# Fitting a nanobody to a DUF86 domain-containing protein

How does a binder grip a surface where acidic side chains sit among greasy ones? Covering hydrophobic groups usually pays, but taking water away from a carboxylate is costly unless a polar partner replaces it. This is the problem posed by a site on a DUF86 domain-containing protein from Thermoactinomycetaceae.

Target sequence: MVYDVDVERIEKQLEHLEQCAIVLERLGEGPSNTEDRFALERALHLAVECMIDVGTAMIDGFIMRDPGGYLDIVDILLDEKVIDSKVGNRVKEHVHLRDRLVRYYTEVDLDELKPFLKDSGLYREFRVQVQDYLKREL

Starting nanobody: QLQLVESGGGLVQAGGSMRLSCAASGFIDKGLMGWHRQAPGKQRELVAKILRERTRYDDSVKGRFTISRDNTKNTVYLQMNSLKVEDTAVYYCAALLLASGKLGTYWGQGTQVTVSS

Structure prediction before any mutation:
């Protein structure tokens, strides 16, 4: 049944990515309590999952090369000009943070998270660039 | 709307060859085109797809089938070589393309391919 570009999946994940951007903006200069800290961690983690899932759907639908992992998915999107180098390089930093959040969650401190609070715009730019690619290529 | 019409199916002996054609009523030069098949008692499955010059094949047909496109004729082809009995199915042409700002999926009515042993 699912055989081509899964545009419904892509758009659903981009909507979730927007929710992550809103959480980052609400937290401003940083979380002030444990609940907001968990919201930040979850938003950053979910944002990566959404962007990677979009990337996987793009790779499959547009017959791109097979990926080796999360960072390689981003490289494929860069190579195919789905996203530009500014977006791609920053998304890779988010992928590295996601690995820390999953594997070393008790060791990630607030100073490590704070540099990512400014990236709500990144998530929106990712969405725009993906949507522009869909319009150009389909 | 866009219409797809398959042709070229029929009866062929195992080991033989057959070429399917899919004529489109409109431009398909940007669209994702594909061939799907449905064998008796099975779900419809992708056989091959083409986007511009890029192709992908189901593992069961790789090396035996070739998808191609002639945009000047708005036609997609499936060359099937070394046919096996398990290739017996109704073959459907499909298109996914953006028309008038709206993404659409279009299917042909299908053509029967029967491979006899």
């Amino acid at each position: 049944m699912v055989y081509d570009v899964d545009v419904e999946r892509i758009e659903k994940q981009l909507e979730h990515l927007e929710q992550c951007a809103i959480v980052l903006e609400r937290l401003g200069e940083g979380p002030s309590n444990t609940e907001d800290r968990f919201a930040l961690e979850r938003a950053l983690h979910l944002a990566v999952e959404c962007m990677i899932d979009v990337g996987t759907a793009m790779i499959d639908g547009f017959i791109m090369r097979d990926p080796g992992g999360y960072l390689d998915i981003v490289d494929i999107l860069l190579d195919e000009k789905v996203i530009d180098s500014k977006v791609g390089n920053r998304v890779k930093e988010h992928v590295h943070l996601r690995d820390r959040l999953v594997r070393y969650y008790t060791e990630v401190d607030l100073d490590e998270l704070k540099p990512f609070l400014k990236d709500s715009g990144l998530y929106r730019e990712f969405r725009v660039q993906v949507q522009d690619y869909l319009k150009r290529e389909l | 709307q866009l219409q797809l019409v398959e042709s070229g199916g029929g009866l062929v002996q195992a080991g033989g060859s057959m070429r399917l054609s899919c004529a489109a009523s409109g431009f398909i030069d940007k669209g994702l085109m594909g061939w799907h098949r449905q064998a008796p008692g099975k779900q419809r499955e992708l056989v091959a797809k083409i986007l511009r010059e890029r192709t992908r094949y189901d593992d069961s047909v790789k090396g035996r089938f070739t998808i191609s496109r002639d945009n000047t004729k708005n036609t997609v082809y499936l060359q099937m070589n070394s046919l096996k009995v398990e290739d017996t199915a109704v073959y459907y042409c499909a298109a996914l393309l953006l028309a008038s700002g709206k993404l659409g999926t279009y299917w042909g009515q299908g053509t029967q391919v029967t491979v006899s042993s």

All structures and binding effects here are computed rather than measured. Residues are numbered sequentially along each chain, not by an antibody scheme. Each round makes a substitution in one of the nanobody's binding loops (CDR1, CDR2 or CDR3) and compares the result with the best design so far.

## CDR2 beside the target's Glu80

Round 1 tries p.Arg54Gln. The binder's arginine forms a salt bridge with the target's Glu80, hydrogen-bonds to the backbone of Phe62 and rests against Ile63. Following this substitution, the target is predicted to be bound less well, so arginine stays. The variant cannot be placed reliably on the target. Glutamine is shorter and uncharged, so losing the salt bridge is a likely cause.

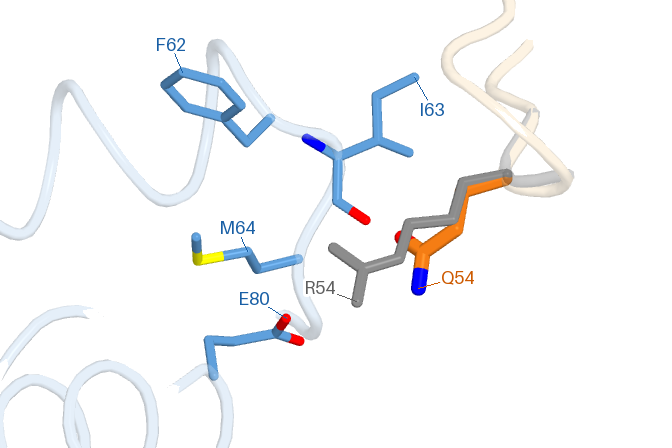
Close-up of p.Arg54Gln laid onto the earlier design's pose, with the old side chain gray, the new one orange, and target residues Phe62, Ile63, Met64 and Glu80 blue. Dashes in these pictures mark polar contacts in a single prediction; the discussion ignores those that don't recur across predictions.

## CDR3, CDR1 and the target's chain ends

Round 2 tries p.Leu103Ile in CDR3, where leucine touches the target's Val7 and Leu138. It would seem that this leaves predicted affinity far higher, and the variant becomes the best design so far. Ile103 lies against the target's Leu134 and Leu138, and the binder's Leu96 now reaches Leu138 too. Meanwhile the binder's His36, Arg56 and Leu98 lose their respective contacts with Tyr3, Asp66 and Leu138. Isoleucine branches closer to the backbone than leucine, a shape that may fit the end of the target's last helix better.

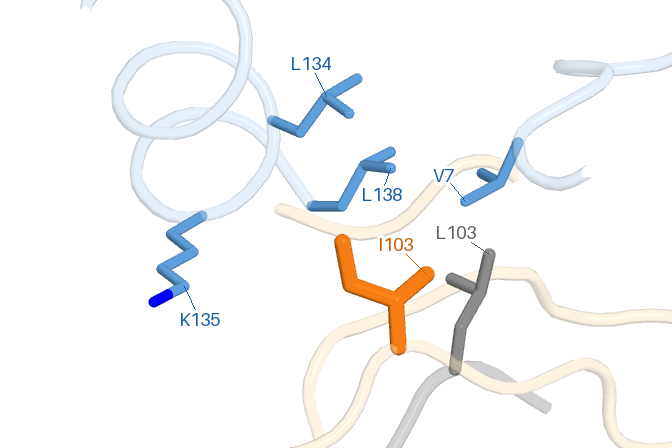
Close-up of p.Leu103Ile with target residues Val7, Leu134, Lys135 and Leu138.

Round 3 tries p.Thr105Ala in CDR3, at a threonine that now has no steady target contact. Swapping in alanine is expected to leave an about equally good binder, and it is not kept. Ala105 and the binder's Leu96 both touch the target's Tyr3, a reminder that added contacts need not bring a predicted gain.

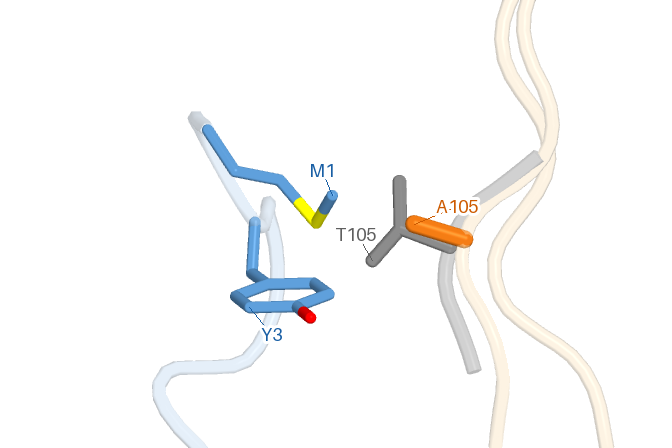
Close-up of p.Thr105Ala with target residues Met1 and Tyr3.

Round 4 tries p.Ile103Ala, at the side chain lying against the target's Leu134 and Leu138. The substitution is computed to be strongly unfavorable for binding, so isoleucine stays. No dependable bound arrangement emerges. Alanine's methyl group is probably too small to reach those leucines.

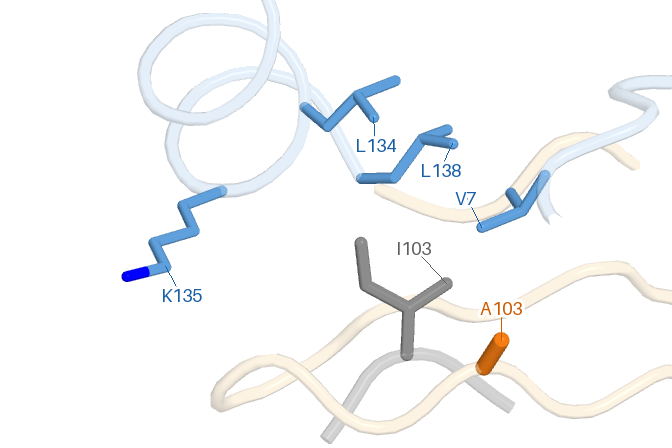
Close-up of p.Ile103Ala with target residues Val7, Leu134, Lys135 and Leu138.

Round 5 tries p.Leu32Tyr in CDR1, where leucine touches the target's Asp4. Predicted affinity: much worsened, and leucine is retained. The variant's position on the target is uncertain, but a rigid ring tipped with a hydroxyl may be too bulky or too polar here.

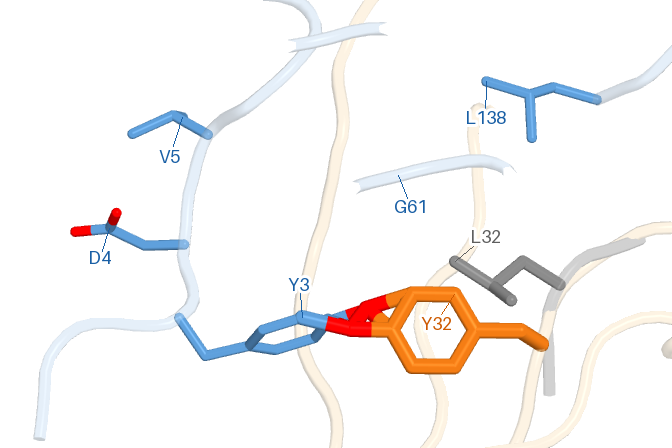
Close-up of p.Leu32Tyr with target residues Tyr3, Asp4, Val5, Gly61 and Leu138.

Round 6 tries p.Leu96Ile in CDR3, where leucine contacts the target's Val5 and Leu138. Following the change, the target is predicted to be bound about as well as before, and leucine stays. Ile96 touches Asp4 and Val5, and the binder's framework residue Leu46 also meets Asp4. These gains may simply offset the loss of Leu138.

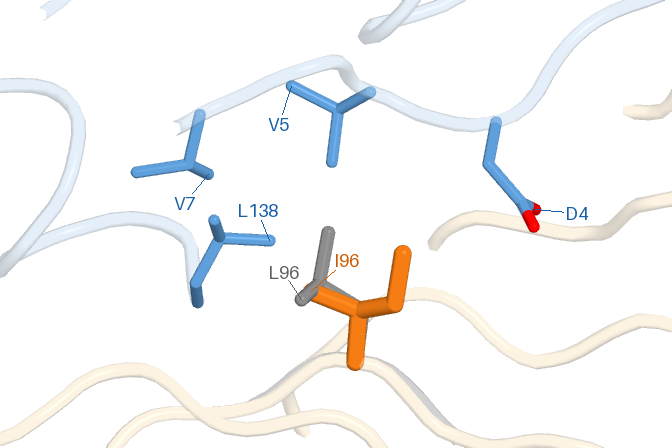
Close-up of p.Leu96Ile with target residues Asp4, Val5, Val7 and Leu138.

## The target's last helix

Round 7 tries p.Arg52Phe in CDR2, where arginine forms a salt bridge with the target's Glu137. This appears to leave computed affinity far lower, so arginine stays. No trustworthy pose is found. Phenylalanine cannot pair with a carboxylate and may leave Glu137 partly covered without compensation.

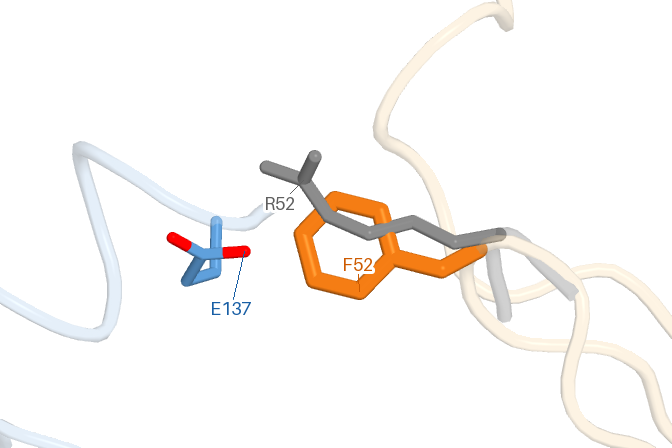
Close-up of p.Arg52Phe laid onto the earlier design's pose, with target residue Glu137.

Round 8 tries p.Ile103Met, again opposite the target's Leu134 and Leu138. Swapping in methionine is expected to give a much weaker binder, and it is dropped. The variant has no well-defined placement. Methionine is hydrophobic but unbranched and flexible, which suggests that greasiness alone is not enough at this position.

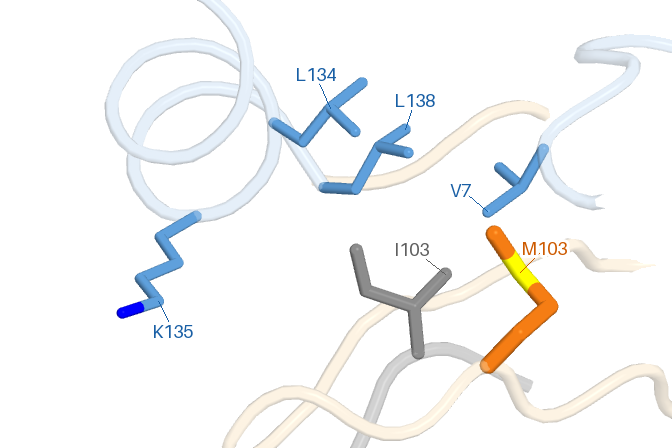
Close-up of p.Ile103Met with target residues Val7, Leu134, Lys135 and Leu138.

## CDR2 along the target's Ile63 loop

Round 9 tries p.Arg56Glu, at a binder arginine that leans on the target's Ile63. The substitution is predicted to be highly unfavorable for binding and is not kept. The modelled complex is too uncertain to show new contacts. The target's Asp60 and Asp66, which paired with this arginine in the starting design, would plausibly repel a glutamate.

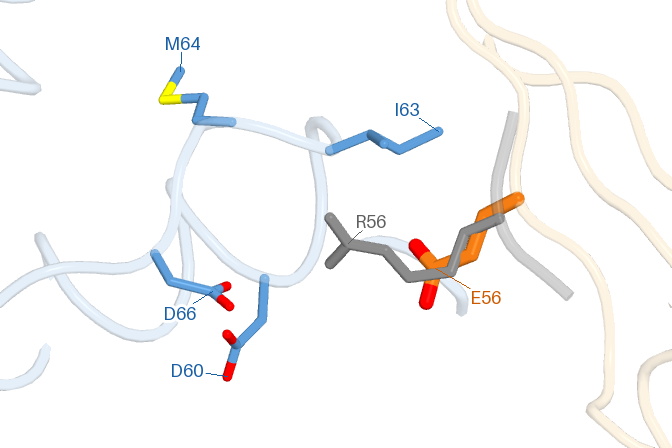
Close-up of p.Arg56Glu with target residues Asp60, Ile63, Met64 and Asp66.

Round 10 tries p.Arg54His, where arginine still engages the target's Phe62 backbone, Ile63 and Glu80. Computed affinity: sharply worsened, so arginine remains. The variant has no reliable pose. Like glutamine, histidine is shorter than arginine, and it is mostly uncharged at neutral pH, so both results suggest a need for reach and positive charge.

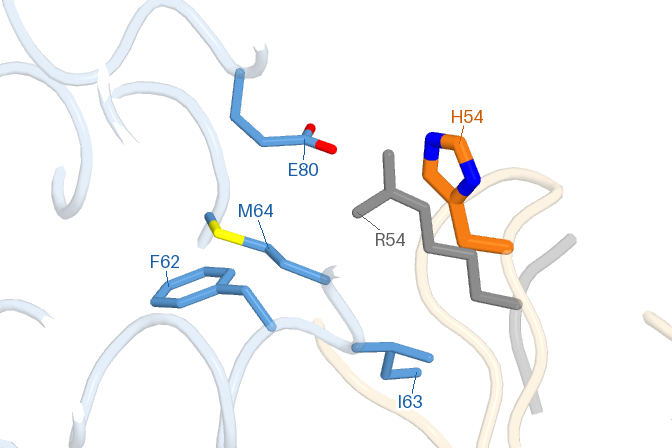
Close-up of p.Arg54His with target residues Phe62, Ile63, Met64 and Glu80.

## Around the target's Phe62, Glu137 and Leu138

Round 11 tries p.Lys30Gly in CDR1, where lysine only grazes the target's Arg136, Glu137 and Leu138. Following this substitution, the target is expected to be bound less well, and lysine stays. Gly30 just brushes Glu137. Such faint contacts do not explain the loss, though removing a positive charge or loosening the loop might contribute.

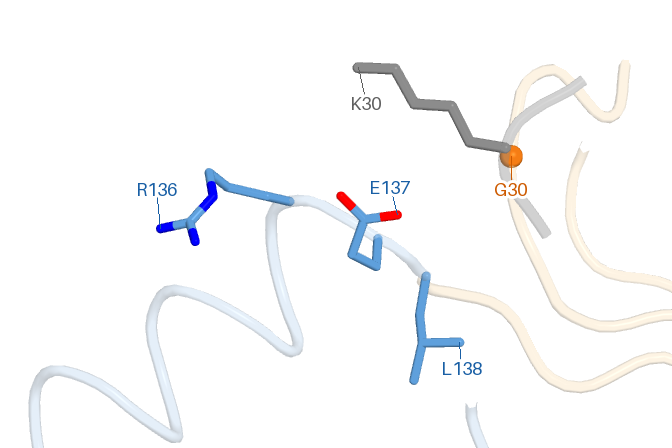
Close-up of p.Lys30Gly with target residues Arg136, Glu137 and Leu138.

Round 12 tries p.Leu51Tyr in CDR2, where leucine sits against the target's Phe62. It would seem that this leaves predicted affinity higher, and it is carried forward alongside Ile103. Tyr51 keeps the Phe62 contact, and it both touches and hydrogen-bonds to Glu137. Tyrosine probably suits this boundary because its ring covers hydrophobic surface while its hydroxyl offers a polar partner.

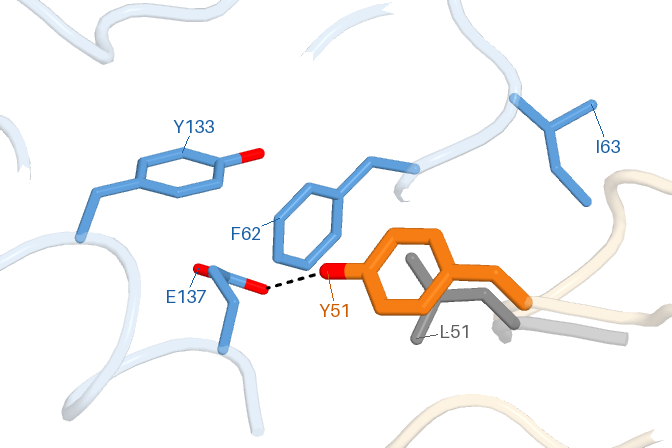
Close-up of p.Leu51Tyr with target residues Phe62, Ile63, Tyr133 and Glu137.

Round 13 tries p.Leu32Ile in CDR1, where leucine now touches the target's Gly61. Swapping in isoleucine is predicted to give a stronger binder, which becomes the best design so far. Ile32 nestles among the target's Val5, Phe62 and Leu138, and the binder's Lys49 gains a hydrogen bond to the Gly61 backbone. A compact, branched side chain seems to fit this hydrophobic cluster in a way the larger tyrosine may not.

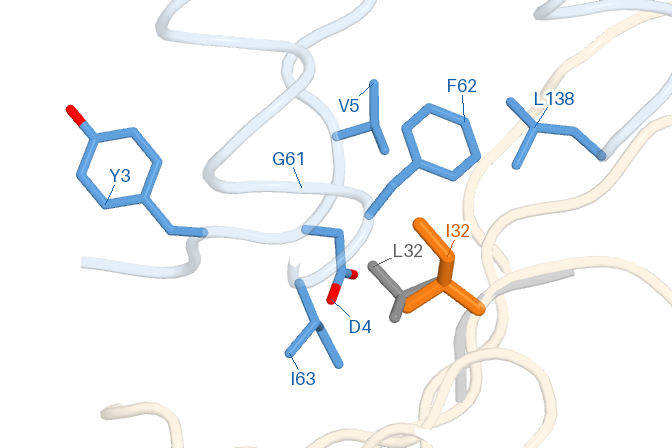
Close-up of p.Leu32Ile with target residues including Val5, Gly61, Phe62 and Leu138.

Round 14 tries p.Ile103Asn, at the CDR3 contact with the target's Leu134 and Leu138. The substitution is modelled as very unfavorable for binding, so isoleucine stays. No convincing bound pose results. Asparagine is roughly similar in size, but its amide would probably shed water without finding hydrogen-bond partners among the leucine side chains.

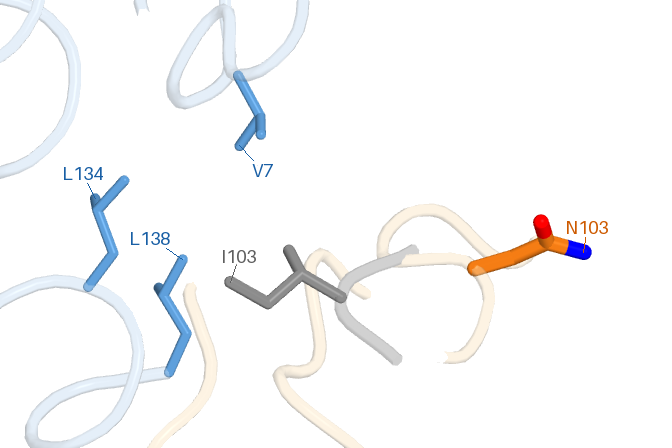
Close-up of p.Ile103Asn laid onto the earlier design's pose, with target residues Val7, Leu134 and Leu138.

Round 15 tries p.Leu98Phe in CDR3, where leucine skims the target's Lys135 and Leu138. Predicted affinity: roughly maintained, and the substitution is not adopted. Phe98 rests on both residues and makes a backbone-to-backbone hydrogen bond with Leu138. The contacts do not explain why this closer fit brings no clear gain.

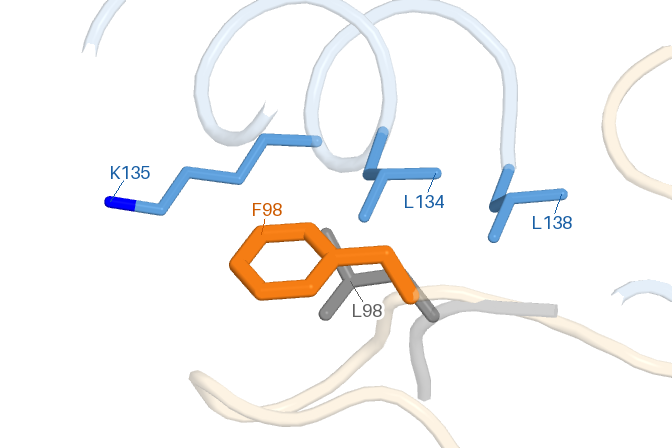
Close-up of p.Leu98Phe with target residues Leu134, Lys135 and Leu138.

## The interface as a whole

The best design overall is p.Leu32Ile+p.Leu51Tyr+p.Leu103Ile. It is predicted to bind far better than the starting nanobody, and its interface is modelled with confidence.

Final nanobody: QLQLVESGGGLVQAGGSMRLSCAASGFIDKGIMGWHRQAPGKQRELVAKIYRERTRYDDSVKGRFTISRDNTKNTVYLQMNSLKVEDTAVYYCAALLLASGKIGTYWGQGTQVTVSS

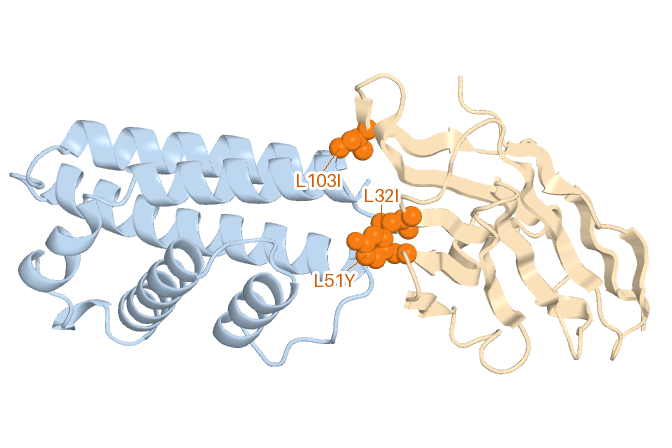
The whole final complex, with the target pale blue, the binder pale orange, and the side chains that differ from the start as orange spheres.

The predictions favor branched hydrophobic side chains against the target's Val5, Phe62, Leu134 and Leu138. Isoleucine is the best residue tried at binder positions 32 and 103, supported by leucine or isoleucine at 96. At binder position 51, between the target's Phe62 and Glu137, they favor tyrosine's combination of ring and hydroxyl.

Around that core, they favor long, positive side chains. In the final model, the binder's Arg52, Arg54 and Arg56 pair with the target's Glu137, Glu80 and Asp60 respectively, while its Lys30 and Lys49 hydrogen-bond to the target's backbone.

In the binder, the predictions argue against alanine, methionine or asparagine at 103, tyrosine at 32, glycine at 30, and removing or reversing those arginine charges. Positions 98 and 105 tolerate the substitutions tried, with no clear predicted benefit.